Interviewer: This site on prefoldin from Kickxellaceae mixes greasy and charged side chains across helices, strands and loops. How does a nanobody cover the greasy ones without stranding charges away from water?

The target sequence is: MAEDSTMQQVYFRITQKIQDSQKQIGQIEAQIAGNDRESRLASLTRREIEGLDSSTPMYKSVGKMFVQAPRDALIDELDASIESAKTMTDALEKKHKFVKRELDEATGNLRDVIQSMKASAAASSSATA

The starting nanobody is: EVQLQASGGGFVQPGGSLRLSCAASGATSSNYGMGWFRQAPGKEREFVSAISNGPSGTHYYADSVKGRFTISRDNSKNTVYLQMNSLRAEDTATYYCAWLRFFSGGFLVLYWGQGTQVTVSS

The two are predicted to dock like this:
Amino acid sequence: MAEDSTMQQVYFRITQKIQDSQKQIGQIEAQIAGNDRESRLASLTRREIEGLDSSTPMYKSVGKMFVQAPRDALIDELDASIESAKTMTDALEKKHKFVKRELDEATGNLRDVIQSMKASAAASSSATA
Amino acid sequence: EVQLQASGGGFVQPGGSLRLSCAASGATSSNYGMGWFRQAPGKEREFVSAISNGPSGTHYYADSVKGRFTISRDNSKNTVYLQMNSLRAEDTATYYCAWLRFFSGGFLVLYWGQGTQVTVSS
């Protein structure tokens, strides 16, 4: 009774850890994909700006409005966006590796708990026979 | 390279309506947006309206024209329209069509059309 309740609490905690880790991995992977997509679009825009005359009027979004912005300022913003996406992806890859290791560990722990529950059930059956 | 031909300007009384058209030709693609700017004598060219690229392109309006102007696009003709209703004297300007490249932080004006004059007066 007390042993079963304790084992069930451990089982529950481990399965919650696994579910949480799997959810985090999915979120991290989606964030990396979004960063990669935004970085590619920023790089294409930067190349397109490089092909334009330096006097070409350019507009920057401010809320729902657009204001004229200098070419160099937009290039600086695009370069900062590309660098920020790279830095963020690097951080997300490190977090992905950490959470993946936690998932592997929790999966192993779950296997051990299931083995212990099976051994306990088998011992109880033998004692009553 | 893209060429833009704007038309539809004219003289109209306050409260009246006009419809501007801008046809794009050359190396056109549905991956670009189109828009309208205007410039009154002695003033800077200002944003009026734009439609971003894509089948459900977002419609943008300057606060001064929201509710009175409607932008639309016919992709089969590479043409953008600006329906201008409830015109006021302050809408008097040369209107310029623009070929736009949108990105997450704004847009670039890649090409300008020739202006078409809109005059609103009694």

Designer: We can take it swap by swap, comparing each with the reference, the best design so far. All structures and outcomes here are model predictions, untested by experiment. Numbering runs sequentially along each chain, without an antibody scheme.

Interviewer: Take L110H, in CDR3. The starting design has no reliable placement on the target, so its Leu110 has no assignable partners. Is the variant predicted to be stronger or weaker?

Designer: Neither; it comes out about equivalent. The placement remains uncertain, and the reference stays.

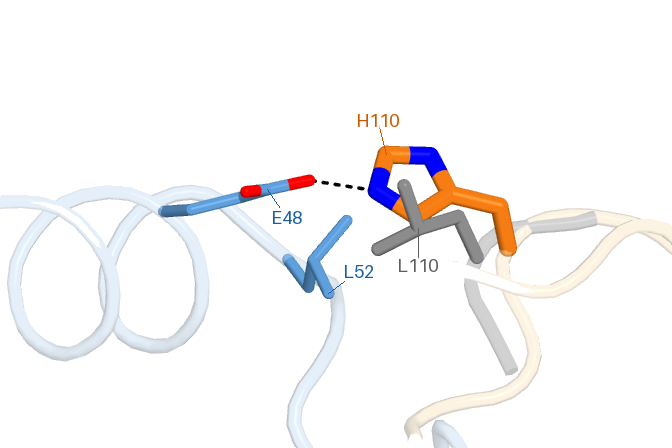
L110H near target Glu48 and Leu52, with the old side chain gray, the new one orange and target residues blue. These views use one predicted model apiece and draw its polar contacts as dashes; a bond that most other predictions lack is treated as absent in the text.

Interviewer: The binder's Tyr32, in CDR1, likewise has no defined contacts. Can I order Y32S without worrying about losing binding?

Designer: Predicted binding holds steady, though there is still no trustworthy complex to interpret. The swap is left behind.

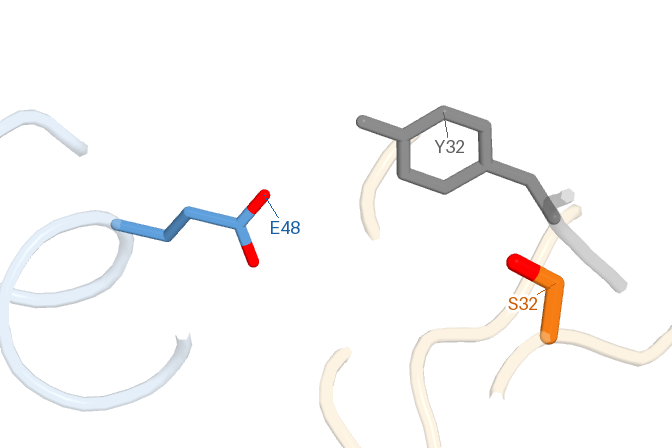
Y32S with target Glu48.

Interviewer: What would you expect from G106D, at a CDR3 glycine also without defined partners?

Designer: Expect stronger binding, probably, and this becomes the reference. The binder now settles into place, with its Asp106 lying against target Lys60 in a salt bridge. Charge pairing may help, but so might replacing a flexible glycine, which could steady the loop.

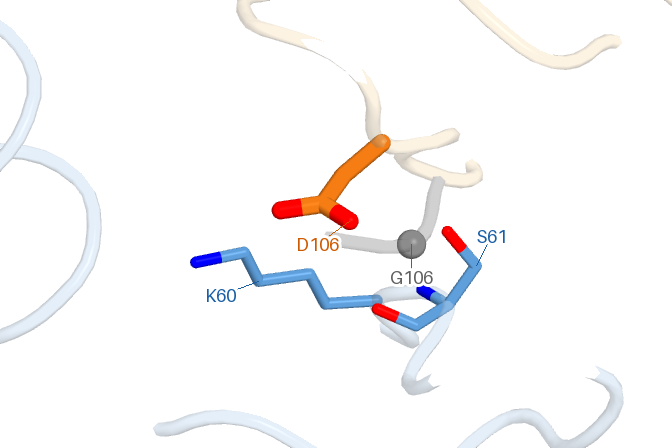
G106D with target Lys60 and Ser61.

Interviewer: In that complex, binder Leu110 rests against target Thr45, Glu48 and Ile49. Does L110Y make a stronger or weaker binder?

Designer: A far weaker one, by prediction, so we keep leucine. The model can no longer place the binder reliably. Perhaps the larger ring does not fit with the loop arranged as it is.

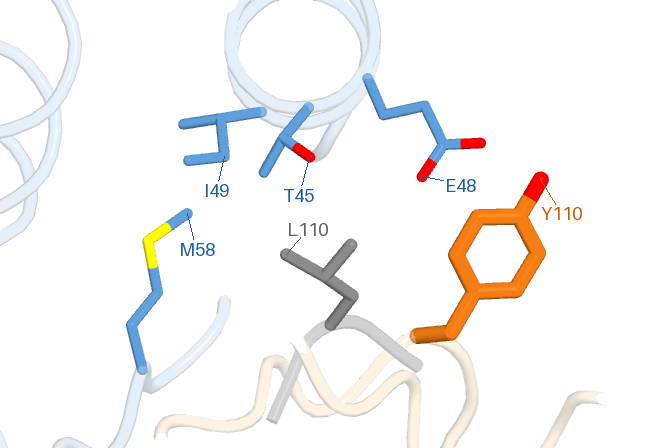
L110Y with target Thr45, Glu48, Ile49 and Met58.

Interviewer: Val109, in CDR3, makes a backbone-to-backbone hydrogen bond with target Tyr59 and nestles against Tyr59 and Phe66. Is V109F safe to order?

Designer: No, binding likely drops, and valine stays. The backbone bond and Phe66 contact survive, but packing against Tyr59 goes. Binder Leu110 gains target Met58, while binder Arg101 and Phe103 lose target Leu41, and Phe103 also loses Ala42. The extra bulk seems to shift the loop away from that helix.

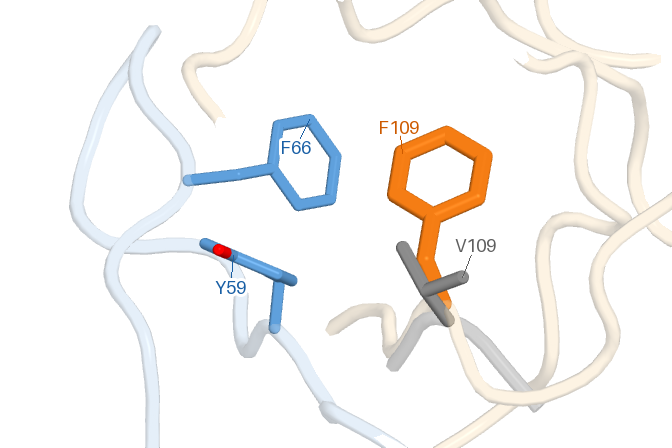
V109F with target Tyr59 and Phe66.

Interviewer: Ser104, in CDR3, only grazes target Glu38. What should S104R do?

Designer: Expect roughly unchanged binding. The arginine reaches target Ser81 and hydrogen-bonds to it, but an exposed bond may only replace one made with water. The reference stands.

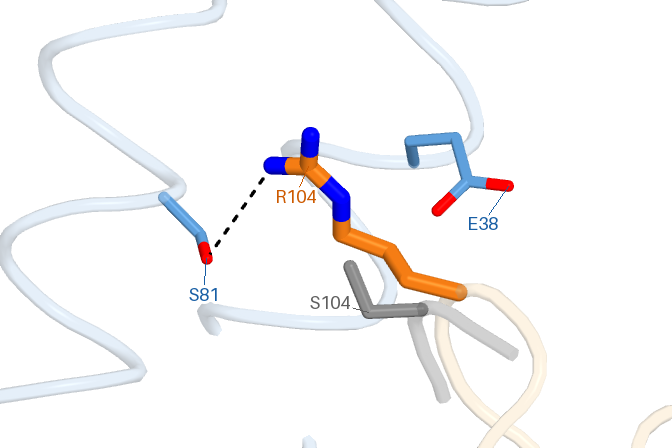
S104R with target Glu38 and Ser81.

Interviewer: Phe107, also in CDR3, hydrogen-bonds through its backbone to target Ser61 and leans on target Phe66. Is F107K stronger or weaker?

Designer: Stronger in the prediction, and it becomes the reference. Lysine keeps the backbone bonds and lies against both Ser61 and Phe66, so a ring appears unnecessary here. Binder Asn31 gains target Leu41, and binder Asp63 pairs with target Lys64. Binder Arg45 trades a hydrogen bond to target Tyr59 for packing, and binder Leu110 leaves target Ile49. The benefit may come from this wider resettling.

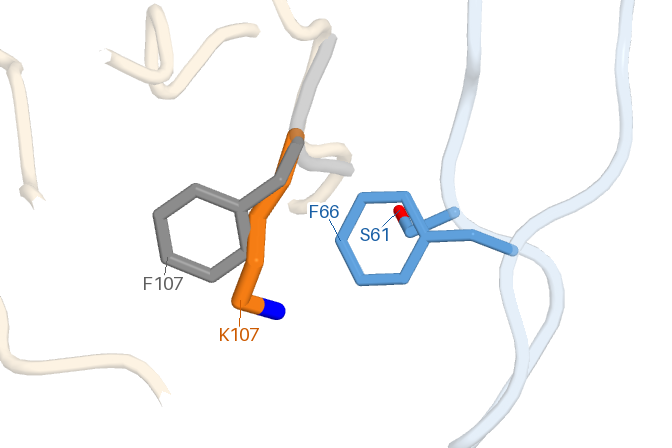
F107K with target Ser61 and Phe66.

Interviewer: Binder Leu110 now contacts only target Glu48. Can I order L110Y on this reference without losing binding?

Designer: Yes, predicted binding improves, and we carry it forward. The tyrosine spans target Thr45, Glu48, Ile49, Leu52 and Met58, and hydrogen-bonds to Glu48. Binder Tyr111 gains Glu48 too. In exchange, the binder loses its Asp63 salt bridge, its Arg101 contact with Thr45 and its Leu108 contact with Ile49. Only F107K separates this step from the earlier L110Y, so that swap presumably lets the loop accommodate the ring.

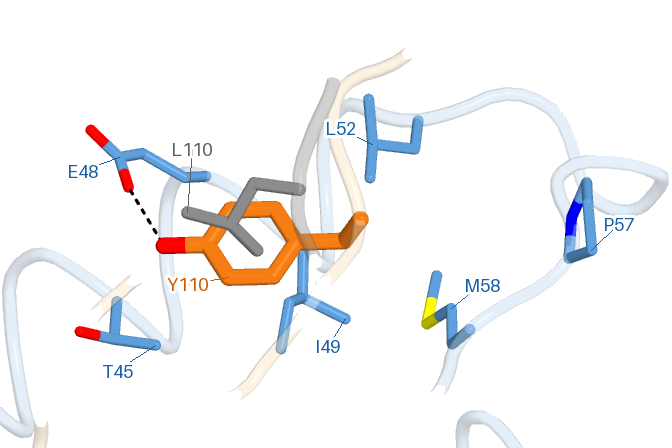
L110Y with target Thr45, Glu48, Ile49, Leu52, Pro57 and Met58.

Interviewer: Binder Ser104 now hydrogen-bonds to target Glu38. What would you expect from S104N?

Designer: Much the same predicted binding, so serine stays. Asparagine finds no lasting partner. Binder Asp63 regains target Lys64, while binder Asp106 comes near the like-charged target Glu77. The bond to Glu38 looks dispensable.

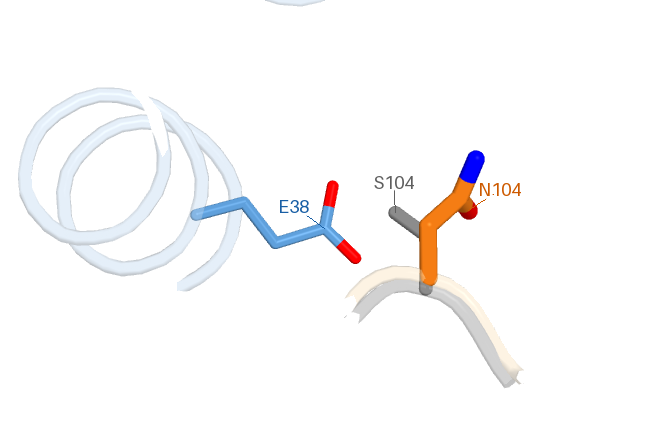
S104N with target Glu38.

Interviewer: Binder Val109 still has its backbone bond to target Tyr59 and touches Tyr59 and Phe66. Is V109F stronger or weaker in this setting?

Designer: Far weaker, as modelled, with no dependable placement left. We keep valine. Both attempts suggest that the space beside those target rings suits a compact side chain, and valine's branching also favors a strand-like backbone.

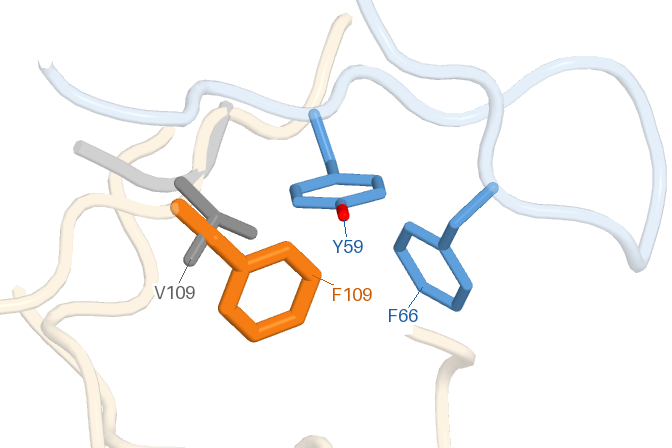
V109F with target Tyr59 and Phe66.

Interviewer: Ser29, in CDR1, just brushes target Leu44. Can I safely order S29I?

Designer: No, predicted binding falls sharply, and serine stays. Isoleucine makes no persistent contact, binder Asn31 loses target Leu41, and binder Asp106 approaches target Glu77. A disturbed CDR1 is possible, but these contacts do not explain so large a drop.

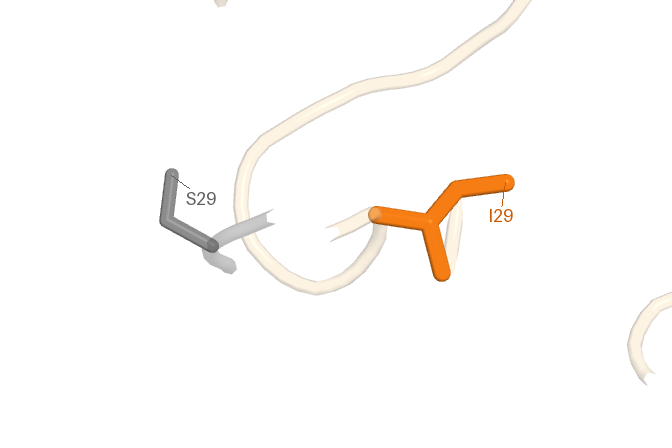
S29I, with no target residue close enough to be drawn.

Interviewer: Binder Tyr110 covers the patch from target Thr45 to Met58 and bonds to Glu48. What should Y110A do?

Designer: Expect much weaker binding, so it is not kept. The binder's position becomes uncertain, plausibly because a methyl group can neither cover that patch nor make the hydrogen bond.

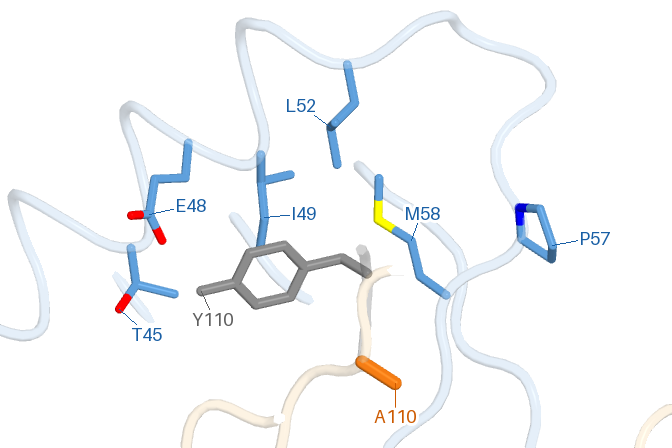
Y110A with target Thr45, Glu48, Ile49, Leu52, Pro57 and Met58.

Interviewer: Binder Asp106 sits against target Lys60 in its salt bridge. Is D106N stronger or weaker?

Designer: Neither; the prediction is about level, and aspartate stays. Asparagine only skims target Lys60 and Ser61, while binder Asp63 again pairs with target Lys64. That may compensate, or the earlier gain may owe more to replacing glycine than to adding charge.

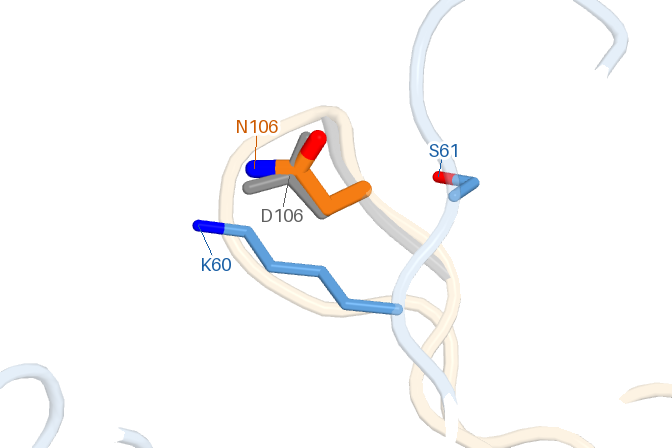
D106N with target Lys60 and Ser61.

Interviewer: Leu100, in CDR3, touches target Phe66. Can I order L100F without losing binding?

Designer: Yes, binding is expected to hold, though the reference does not change. The ring also meets Phe66, while binder Asp106 loses packing with target Lys60 and binder Val109 with target Tyr59. The bulk seems tolerated but unrewarded.

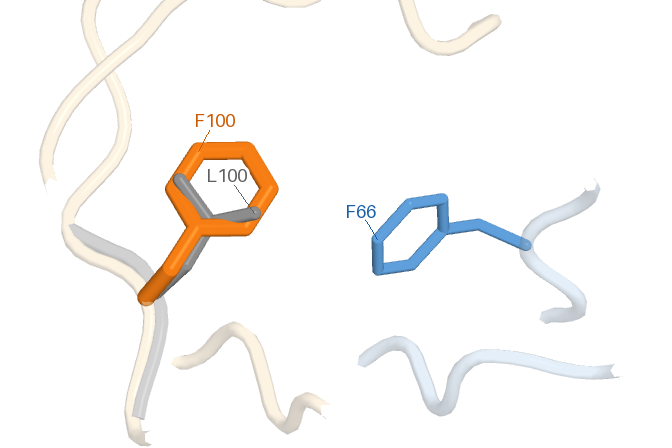
L100F with target Phe66.

Interviewer: Return to binder Tyr110, with its broad packing and its bond to target Glu48. What about Y110H?

Designer: Expect far weaker binding, so tyrosine stays. No reliable complex emerges. Histidine is shorter and more polar, and probably cannot both cover the greasy patch and reach Glu48. The same residue made no difference at the start, when there was no settled interface to lose.

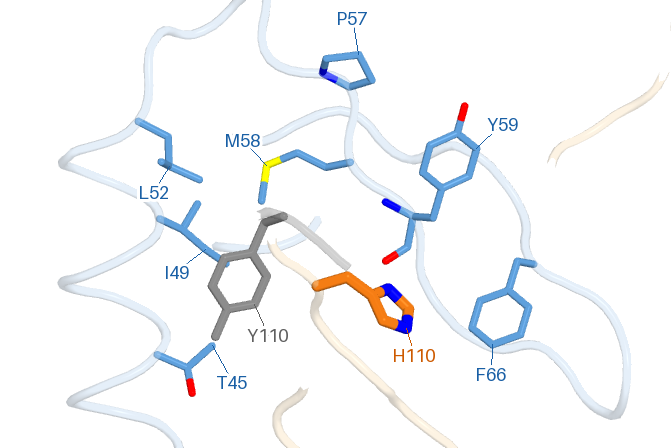
Y110H with target Thr45, Ile49, Leu52, Pro57, Met58, Tyr59 and Phe66.

Interviewer: Phe103, in CDR3, lies against target Leu41, Ala42, Leu78 and Ser81. Is F103S stronger or weaker?

Designer: Weaker by prediction, and we keep phenylalanine. Serine makes only glancing contact with target Ala42, Thr45 and Leu78. Binder Asn31 and Arg101 lose target Leu41, and binder Asp106 nears target Glu77. The ring likely anchors the loop on this hydrophobic helical surface.

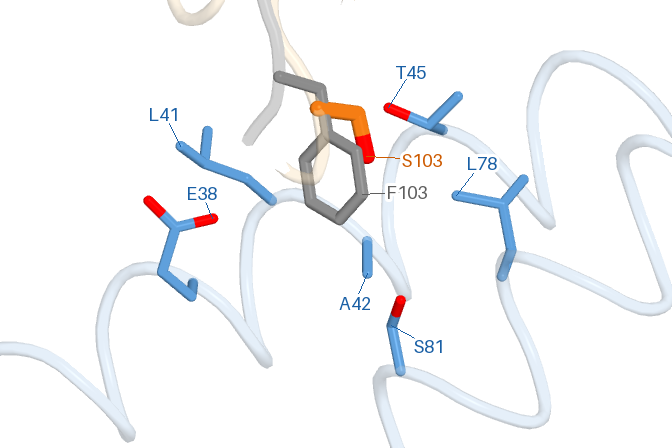
F103S with target Glu38, Leu41, Ala42, Thr45, Leu78 and Ser81.

Interviewer: Which design comes out best overall?

Designer: The one carrying G106D/F107K/L110Y. It is predicted to bind far better than the start, with moderate confidence in the interface.

Its sequence is: EVQLQASGGGFVQPGGSLRLSCAASGATSSNYGMGWFRQAPGKEREFVSAISNGPSGTHYYADSVKGRFTISRDNSKNTVYLQMNSLRAEDTATYYCAWLRFFSGDKLVYYWGQGTQVTVSS

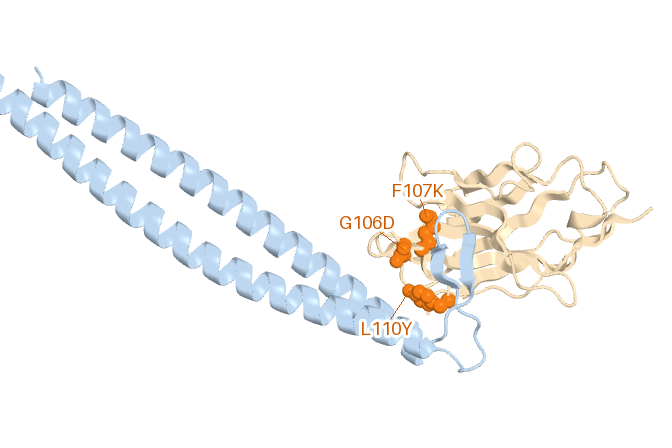
The whole final complex, with the target pale blue, the binder pale orange and side chains that differ from the start as orange spheres.

Interviewer: So what does this target want from a binder?

Designer: The predictions favor a CDR3 that grips both strand and helices. Along the strand, binder Lys107 and a compact Val109 make backbone bonds to target Ser61 and Tyr59, while framework Phe37, Phe47 and Trp112 help cover the target's Tyr59 and Phe66. Binder position 106 does better with aspartate than glycine, and asparagine serves about as well.

On the helices, the predictions favor a large hydrophobe at binder position 103, against target Leu41 and Leu78. They also favor tyrosine at 110, covering Ile49, Leu52 and Met58 and bonding to Glu48, but only with Lys107 in place. Binder positions 100 and 104 tolerate the alternatives tried. Avoid phenylalanine at 109, isoleucine at 29, serine at 103, and alanine or histidine in place of Tyr110.